# Mutating a nanobody against a (2Fe-2S)-binding protein

The target is a (2Fe-2S)-binding protein from Spirochaetota, or possibly one domain of it.

Target sequence: MPGITLTYVDGRRVEFEASPVVSVLVAAQRAGVALRHDCGGKAACGTCRVRVESGVTSPKTDRERHRLEAVGAGADERLACQARAGSDLRLAASLALGGPAVPGEPEGGRA

Starting nanobody, numbered sequentially along the chain: EVQLVESGGGLVQTGDSLRLSCAASGSDYIPLSMAWFRQAPGKQRELVARVKFNGNTEYADFAKVRFTISRDTAKQTVYLQMSSLRPEDTAVYYCAVKMGLRTYWGQGTQVTVSS

Folding the sequences together gives this model.
């Protein structure tokens, strides 16, 4: 049963159970973990970006890759709404939970 | 080492309000959930309310109308606002905090509601 350790930009962490059949975002939601996802998990905003520090994740789709490129993501970053755990994961959130809205996006983002 | 500091209990009269607080310290983990349980003499410990890191809440049926749980994640603190207190609410109230995969319990604070 894989586990996720997620470190936020302020250095604080959560630990919760992963599931190989749902995304990291859905697993976080099931565990009551706050993770930013302004577009609602649709791979449209990039606010759910995490950096994979260790572990195995599902392959990227073309749609995810395109969104990651559009937001200037690093090579080790994934969209939590698209990635699934293949092993225990250590992840770092790329954006703060309470940060301002991304320029050019509608207000009403969620964490 | 995780420490829980509970406060806010006491003796009050029927109809009064009371706010319980529980502050967690000693860990760089954010609690997945923070909850209040209560135990009256001769009864089993029962959930009063729970709040998760993402804001989701759960209330026991008896608490849904009269009690409100909230948390301040920056202070690692959970609150229970109790209104319209009744003698039946007399119990020891316990803070429960899930930190990582472990649950920690406070030592309890007595709430006594006189008629």
């Amino acid at each position: 049963m894989p586990g996720i350790t997620l470190t936020y930009v302020d250095g604080r962490r959560v630990e919760f159970e992963a599931s190989p059949v749902v995304s990291v975002l859905v697993a976080a939601q099931r565990a009551g973990v706050a993770l930013r996802h302004d577009c609602g998990g649709k791979a449209a905003c990039g606010t759910c970006r995490v950096r994979v520090e260790s572990g195995v994740t599902s392959p990227k789709t073309d749609r995810e890759r395109h969104r990651l490129e559009a937001v200037g993501a690093g090579a080790d970053e994934r969209l939590a709404c698209q990635a699934r755990a293949g092993s225990d994961l250590r992840l770092a959130a790329s954006l703060a939970l309470g940060g301002p809205a991304v320029p050019g996006e509608p207000e009403g983002g969620r964490a | 080492e995780v420490q829980l500091v509970e406060s806010g209990g006491g003796l009050v009269q029927t109809g009064d309000s009371l706010r319980l607080s529980c502050a967690a310290s000693g860990s760089d983990y954010i609690p997945l959930s923070m909850a209040w349980f209560r135990q009256a003499p001769g009864k089993q410990r029962e959930l009063v309310a729970r709040v998760k890191f993402n804001g989701n809440t759960e209330y026991a049926d008896f608490a849904k109308v009269r009690f409100t749980i909230s948390r301040d994640t920056a202070k690692q603190t959970v609150y229970l606002q109790m209104s319209s207190l009744r003698p039946e609410d007399t119990a020891v109230y316990y803070c429960a905090v899930k930190m990582g995969l472990r649950t920690y319990w406070g030592q309890g604070t007595q709430v006594t509601v006189s008629s």

Every structure and binding outcome described here comes from computation, not experiment.

1. With N54Y+L101N, predicted affinity falls sharply. In the starting binder, N54 in CDR2 lies against target G32 and A34 and forms a backbone hydrogen bond with G32, while L101 in CDR3 meets target E15. The mutant cannot be placed reliably, so neither the bulky tyrosine nor the polar asparagine can be singled out. The starting sequence remains the working design.

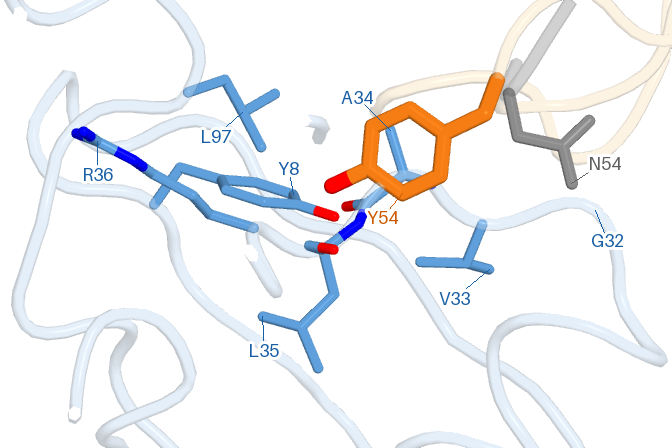
N54Y overlaid on the starting pose near target G32, V33 and A34, with the old side chain gray, the new one orange and target residues blue. Dashes in these pictures mark polar contacts in a single prediction; only those that persist from model to model count as bonds in the text.

2. L32I+F53H strengthens the modelled interaction and becomes the working design. In CDR1, I32 adds target V33 to leucine's contact with V14. In CDR2, H53 gives up target V14 and L97 but keeps Y8, V33, A34 and the backbone bond to G32, and gains a hydrogen bond to the A34 backbone. A ring with polar nitrogens plausibly suits this mix of nonpolar side chains and exposed backbone, though either mutation may be responsible. Binder D28 loses its backbone bond to target R13.

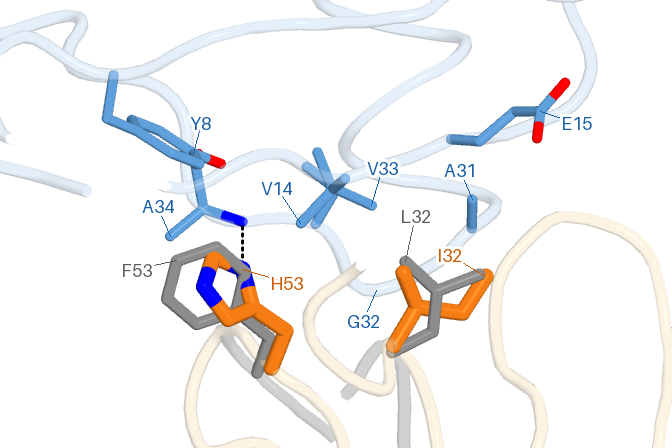
L32I+F53H with target Y8, V14, V33 and A34.

3. Predicted affinity drops steeply for I32A+N54G, and the pair is discarded. Alanine shortens the side chain that reached target V14 and V33, and glycine removes the one beside G32 and A34. Lost packing is a reasonable explanation, but no dependable complex emerges to confirm it.

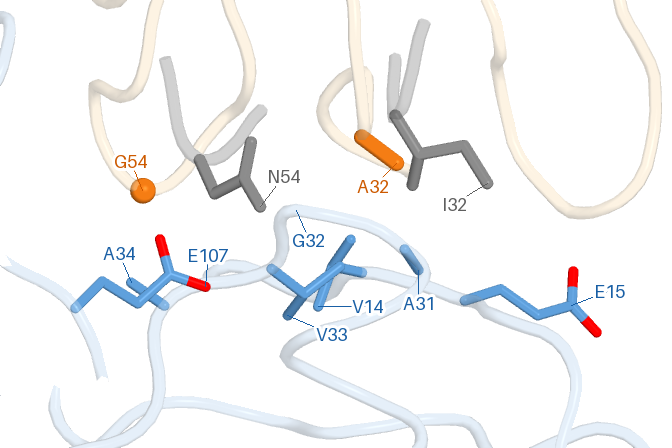
I32A+N54G near target V14, G32, V33 and A34.

4. I30E+I32S leaves predicted affinity about level, and the working design stands. In CDR1, E30 keeps the backbone bond to target R13 and trades isoleucine's contacts with Y8 and V14 for a salt bridge to R12. S32 only grazes the target valines. The new charge pair may offset the lost nonpolar contact.

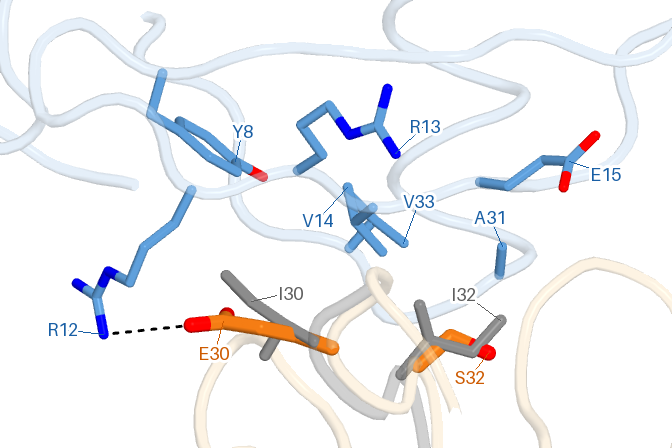
I30E+I32S with target R12, R13, V14 and V33.

5. The modelled interaction gets weaker with D28W+Y29H, which is set aside. Tryptophan cannot reproduce the salt bridge from binder D28 to target R13 and makes little contact in exchange. H29 still meets target R13 and E15 but lacks tyrosine's contact with V14. Either loss in CDR1 could matter.

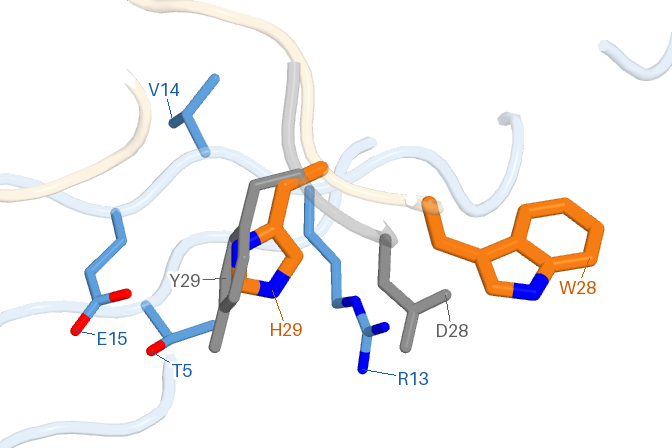
D28W+Y29H with target R13, V14 and E15.

6. I30V+K52F raises predicted affinity, and both mutations enter the working design. The smaller V30 retains contact with target R12 and the backbone bond to R13, while binder H53 now reaches target V14. In CDR2, F52 rests against target G32, as lysine did. A flat ring may cover a glycine better than a flexible, charged chain does, but the contacts do not clearly explain the gain.

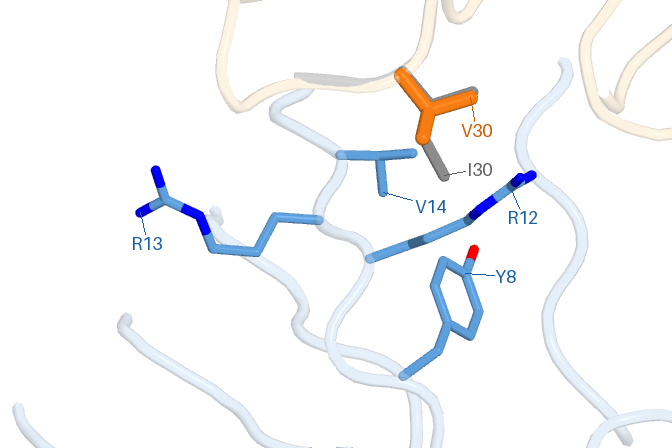
I30V with target Y8, R12, R13 and V14.

7. Under D28E+H53Y, predicted affinity falls, so neither mutation is kept. E28 preserves the salt bridge to target R13. Y53 still touches target Y8, V14 and A34, but loses V33 and the hydrogen bond to the A34 backbone. This points toward histidine's compact, polar ring as the better fit, although the longer acid may also contribute.

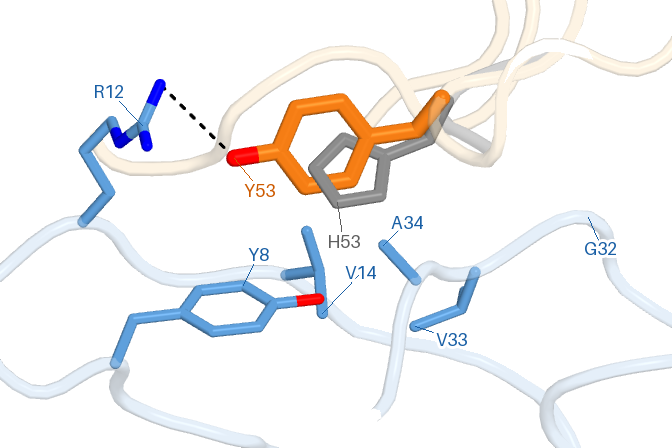
H53Y with target Y8, V14, V33 and A34.

8. F52Y+N54D makes little difference to the modelled interaction and is not adopted. Y52 still lies against target G32, and D54 repeats asparagine's contacts with G32 and A34, including the backbone bond. Both mutations roughly preserve shape, which may be why an added hydroxyl and charge are tolerated.

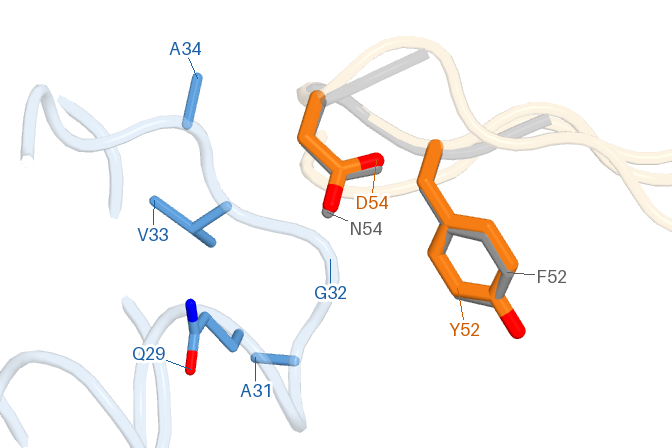
F52Y+N54D with target G32, V33 and A34.

9. The modelled interaction gets stronger with Y29L+M99I, the new working design. L29 covers the same stretch of target strand as tyrosine, R13 to E15. Binder V30 gains target V14, while L101 loses E15. Position 99 in CDR3 has no persistent target contact before or after. Leucine may let CDR1 settle better, but an indirect effect of I99 is also possible.

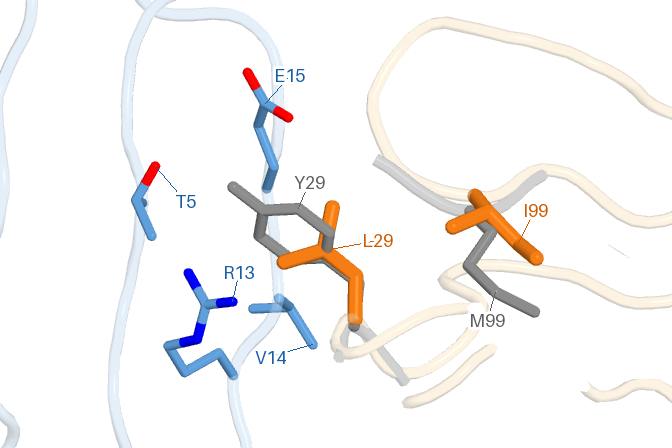
Y29L+M99I with target R13, V14 and E15.

10. I32A+H53F brings a large fall in predicted affinity and is rejected. A32 merely brushes target V14 and V33, and binder V30 loses V14. F53 stays among target Y8, V33 and A34 and reaches R12, but gives up V14 and cannot supply histidine's hydrogen bond. Thinner coverage of the valines and the missing bond probably both contribute.

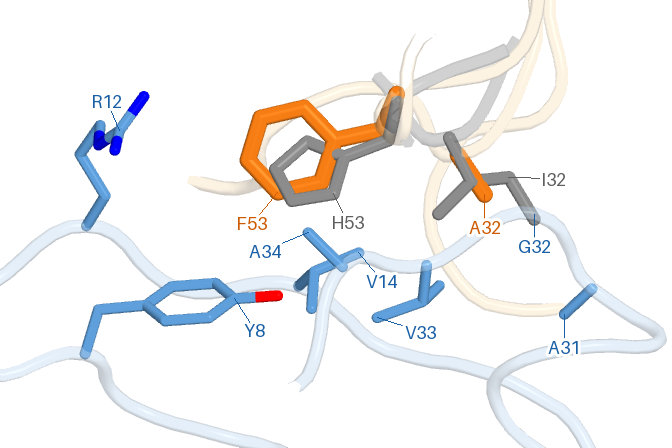
I32A+H53F with target Y8, V14, V33 and A34.

11. Predicted affinity declines with G100E+L101R, leaving the working design unchanged. In CDR3, G100 scarcely met target E15, whereas E100 presses a like charge against it. R101 gives up leucine's packing with target F16 and E17 for glancing contacts with M1 and E17. Binder V30 and H53 also lose target V14, suggesting that the disturbance spreads beyond CDR3.

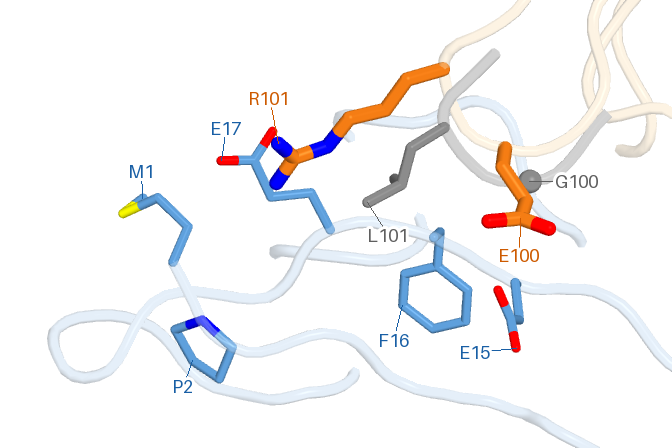
G100E+L101R with target E15, F16 and E17.

12. L29F+I32S makes the modelled interaction much weaker and is dropped. F29 keeps leucine's contacts and adds target T5, but S32 loses V14 and only skims V33. The lost packing is a plausible cause. Serine was tolerated alongside E30 in mutant 4, however, so its cost may depend on its neighbours, or F29 may be at fault.

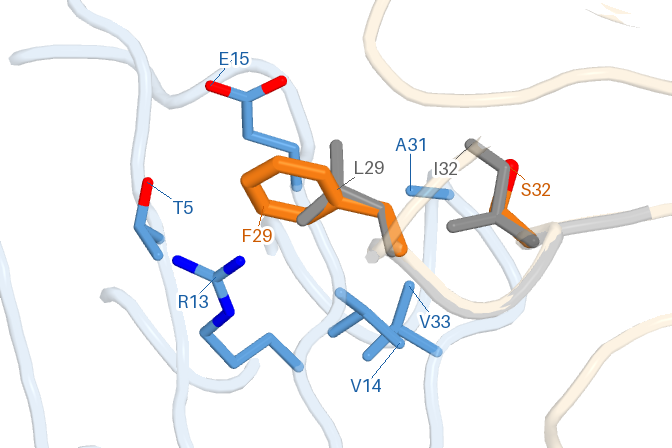
L29F+I32S with target T5, R13, V14 and V33.

13. For V30S+L101F, predicted affinity falls sharply, and the working design is retained. Serine strips nonpolar surface from the residue touching target R12 and V14, and phenylalanine adds bulk near F16 and E17. The mutant's placement is too uncertain to show which change matters.

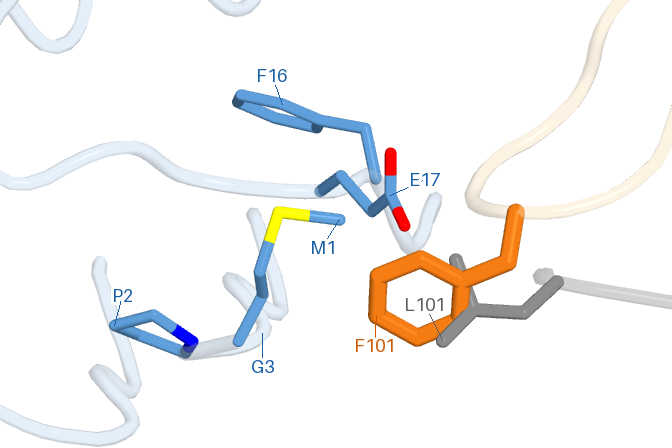
L101F near target F16 and E17.

14. The modelled interaction weakens greatly with H53F+G100P, which is not carried forward. Phenylalanine again removes the group that bonds to the target A34 backbone, and proline restricts CDR3 at a flexible glycine near target E15. Without a trustworthy pose, both explanations remain tentative.

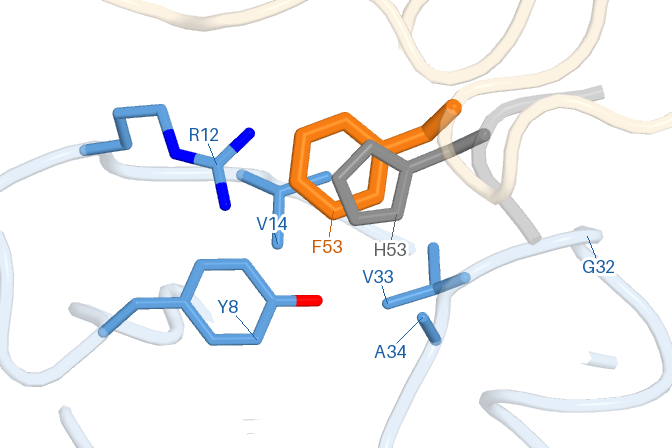
H53F near target Y8, V14, V33 and A34.

15. F52W+G100L lowers predicted affinity substantially and is discarded. W52 finds no partner beyond target G32, and L100 now leans on target E15. Binder A74, in the framework, gains a hydrogen bond to target R12, but V30 and H53 both lose V14. The added bulk may shift the binder off this nonpolar contact.

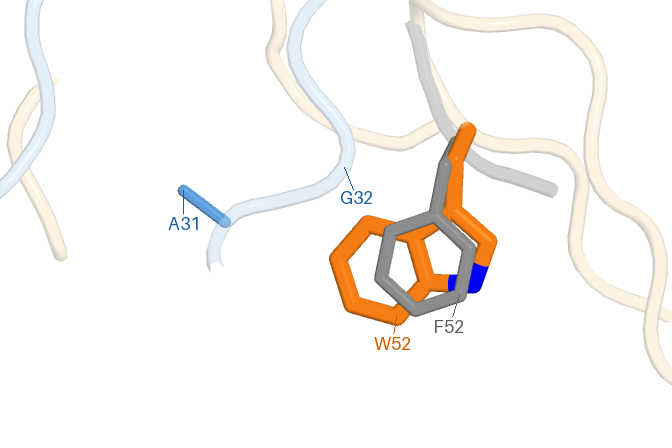
F52W with target A31 and G32.

16. With L29R+G100R, the modelled interaction gets weaker, so the working design stays. Both arginines form salt bridges with target E15, and R100 also pairs with E17. Yet R29 sits near the positive target residues R13 and R90, and binder positions 29, 30 and 53 all lose V14. The new charge pairs apparently cannot repay the repulsion and lost packing.

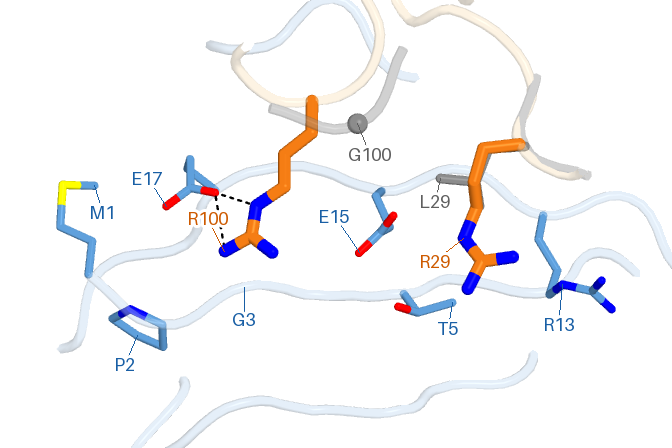
L29R+G100R with target R13, E15 and E17.

17. Predicted affinity falls with L29Y+I32T, and the pair is set aside. Y29 adds target T5 to leucine's contacts. T32 is branched like isoleucine but smaller and more polar, and it holds target V33 without V14. Binder H53 loses V14 too, so reduced coverage of that valine is again a likely factor.

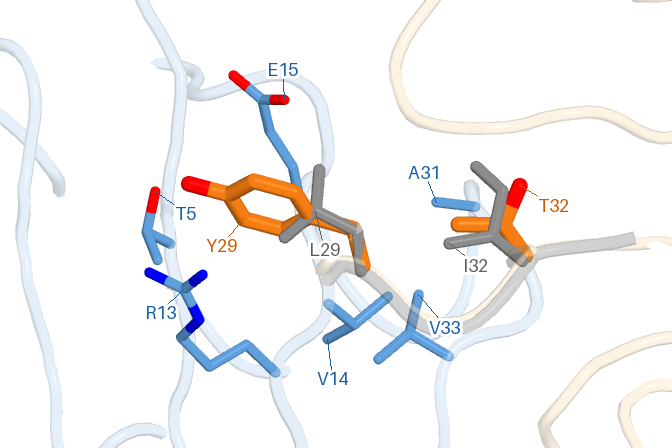
L29Y+I32T with target T5, V14 and V33.

18. I32Y+L101Y produces a steep drop in predicted affinity and is rejected. Large rings replace the aliphatic side chains facing target V14 and V33 at one site and F16 and E17 at the other. Crowding is conceivable, but the model yields no reliable arrangement in which to check it.

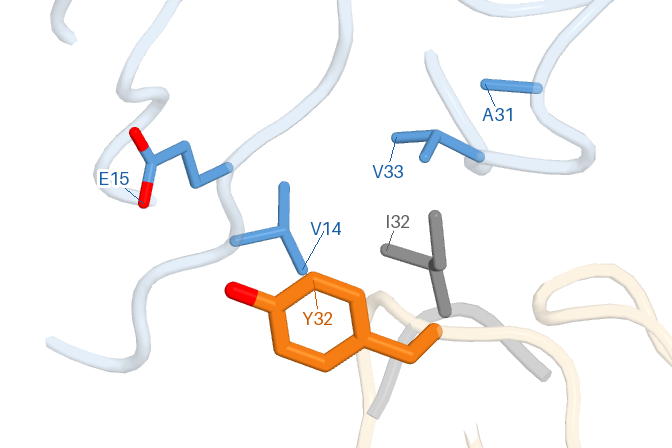
I32Y overlaid on the working design's pose near target V14, A31 and V33.

The best design is mutant 9, which carries Y29L+I30V+L32I+K52F+F53H+M99I. Its predicted affinity is far above that of the start, and its interface is modelled with confidence.

Final sequence: EVQLVESGGGLVQTGDSLRLSCAASGSDLVPISMAWFRQAPGKQRELVARVFHNGNTEYADFAKVRFTISRDTAKQTVYLQMSSLRPEDTAVYYCAVKIGLRTYWGQGTQVTVSS

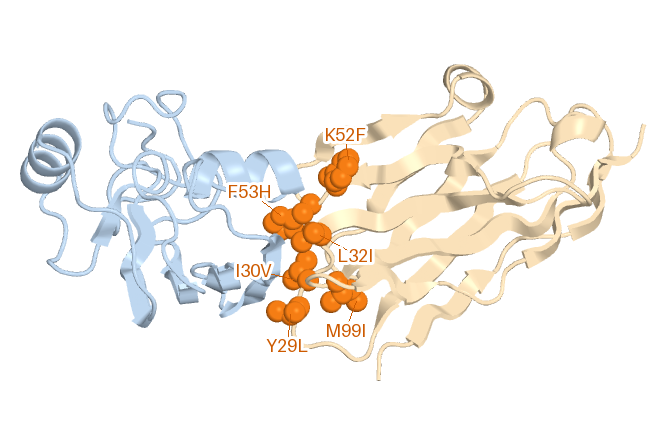
The final complex, with the target pale blue, the binder pale orange and side chains that differ from the start as orange spheres.

The predictions favor a binder that covers target V14 and V33 while forming backbone hydrogen bonds to the R13 strand and the G32 loop. Because mutations came in pairs, the preferences at individual positions are inferences.

In CDR1, the favored side chains are aliphatic: leucine at 29 along target R13 to E15, valine at 30 against R12 and V14, and isoleucine at 32 across both valines. In CDR2, histidine at 53 combines packing with a hydrogen bond to the target A34 backbone. Phenylalanine or tyrosine at 52 and asparagine or aspartate at 54 suit the neighbouring loop. In CDR3, the predictions favor glycine at 100 and leucine at 101, beside target F16 and E17.

They disfavor shrinking position 32, which was tolerated only alongside a salt bridge from position 30, and replacing H53 with a larger ring. Every mutant that changed G100 or L101 also had weaker predicted binding. Above all, the modelled results argue against trading away contact with target V14 for extra bulk or for salt bridges to E15 and E17.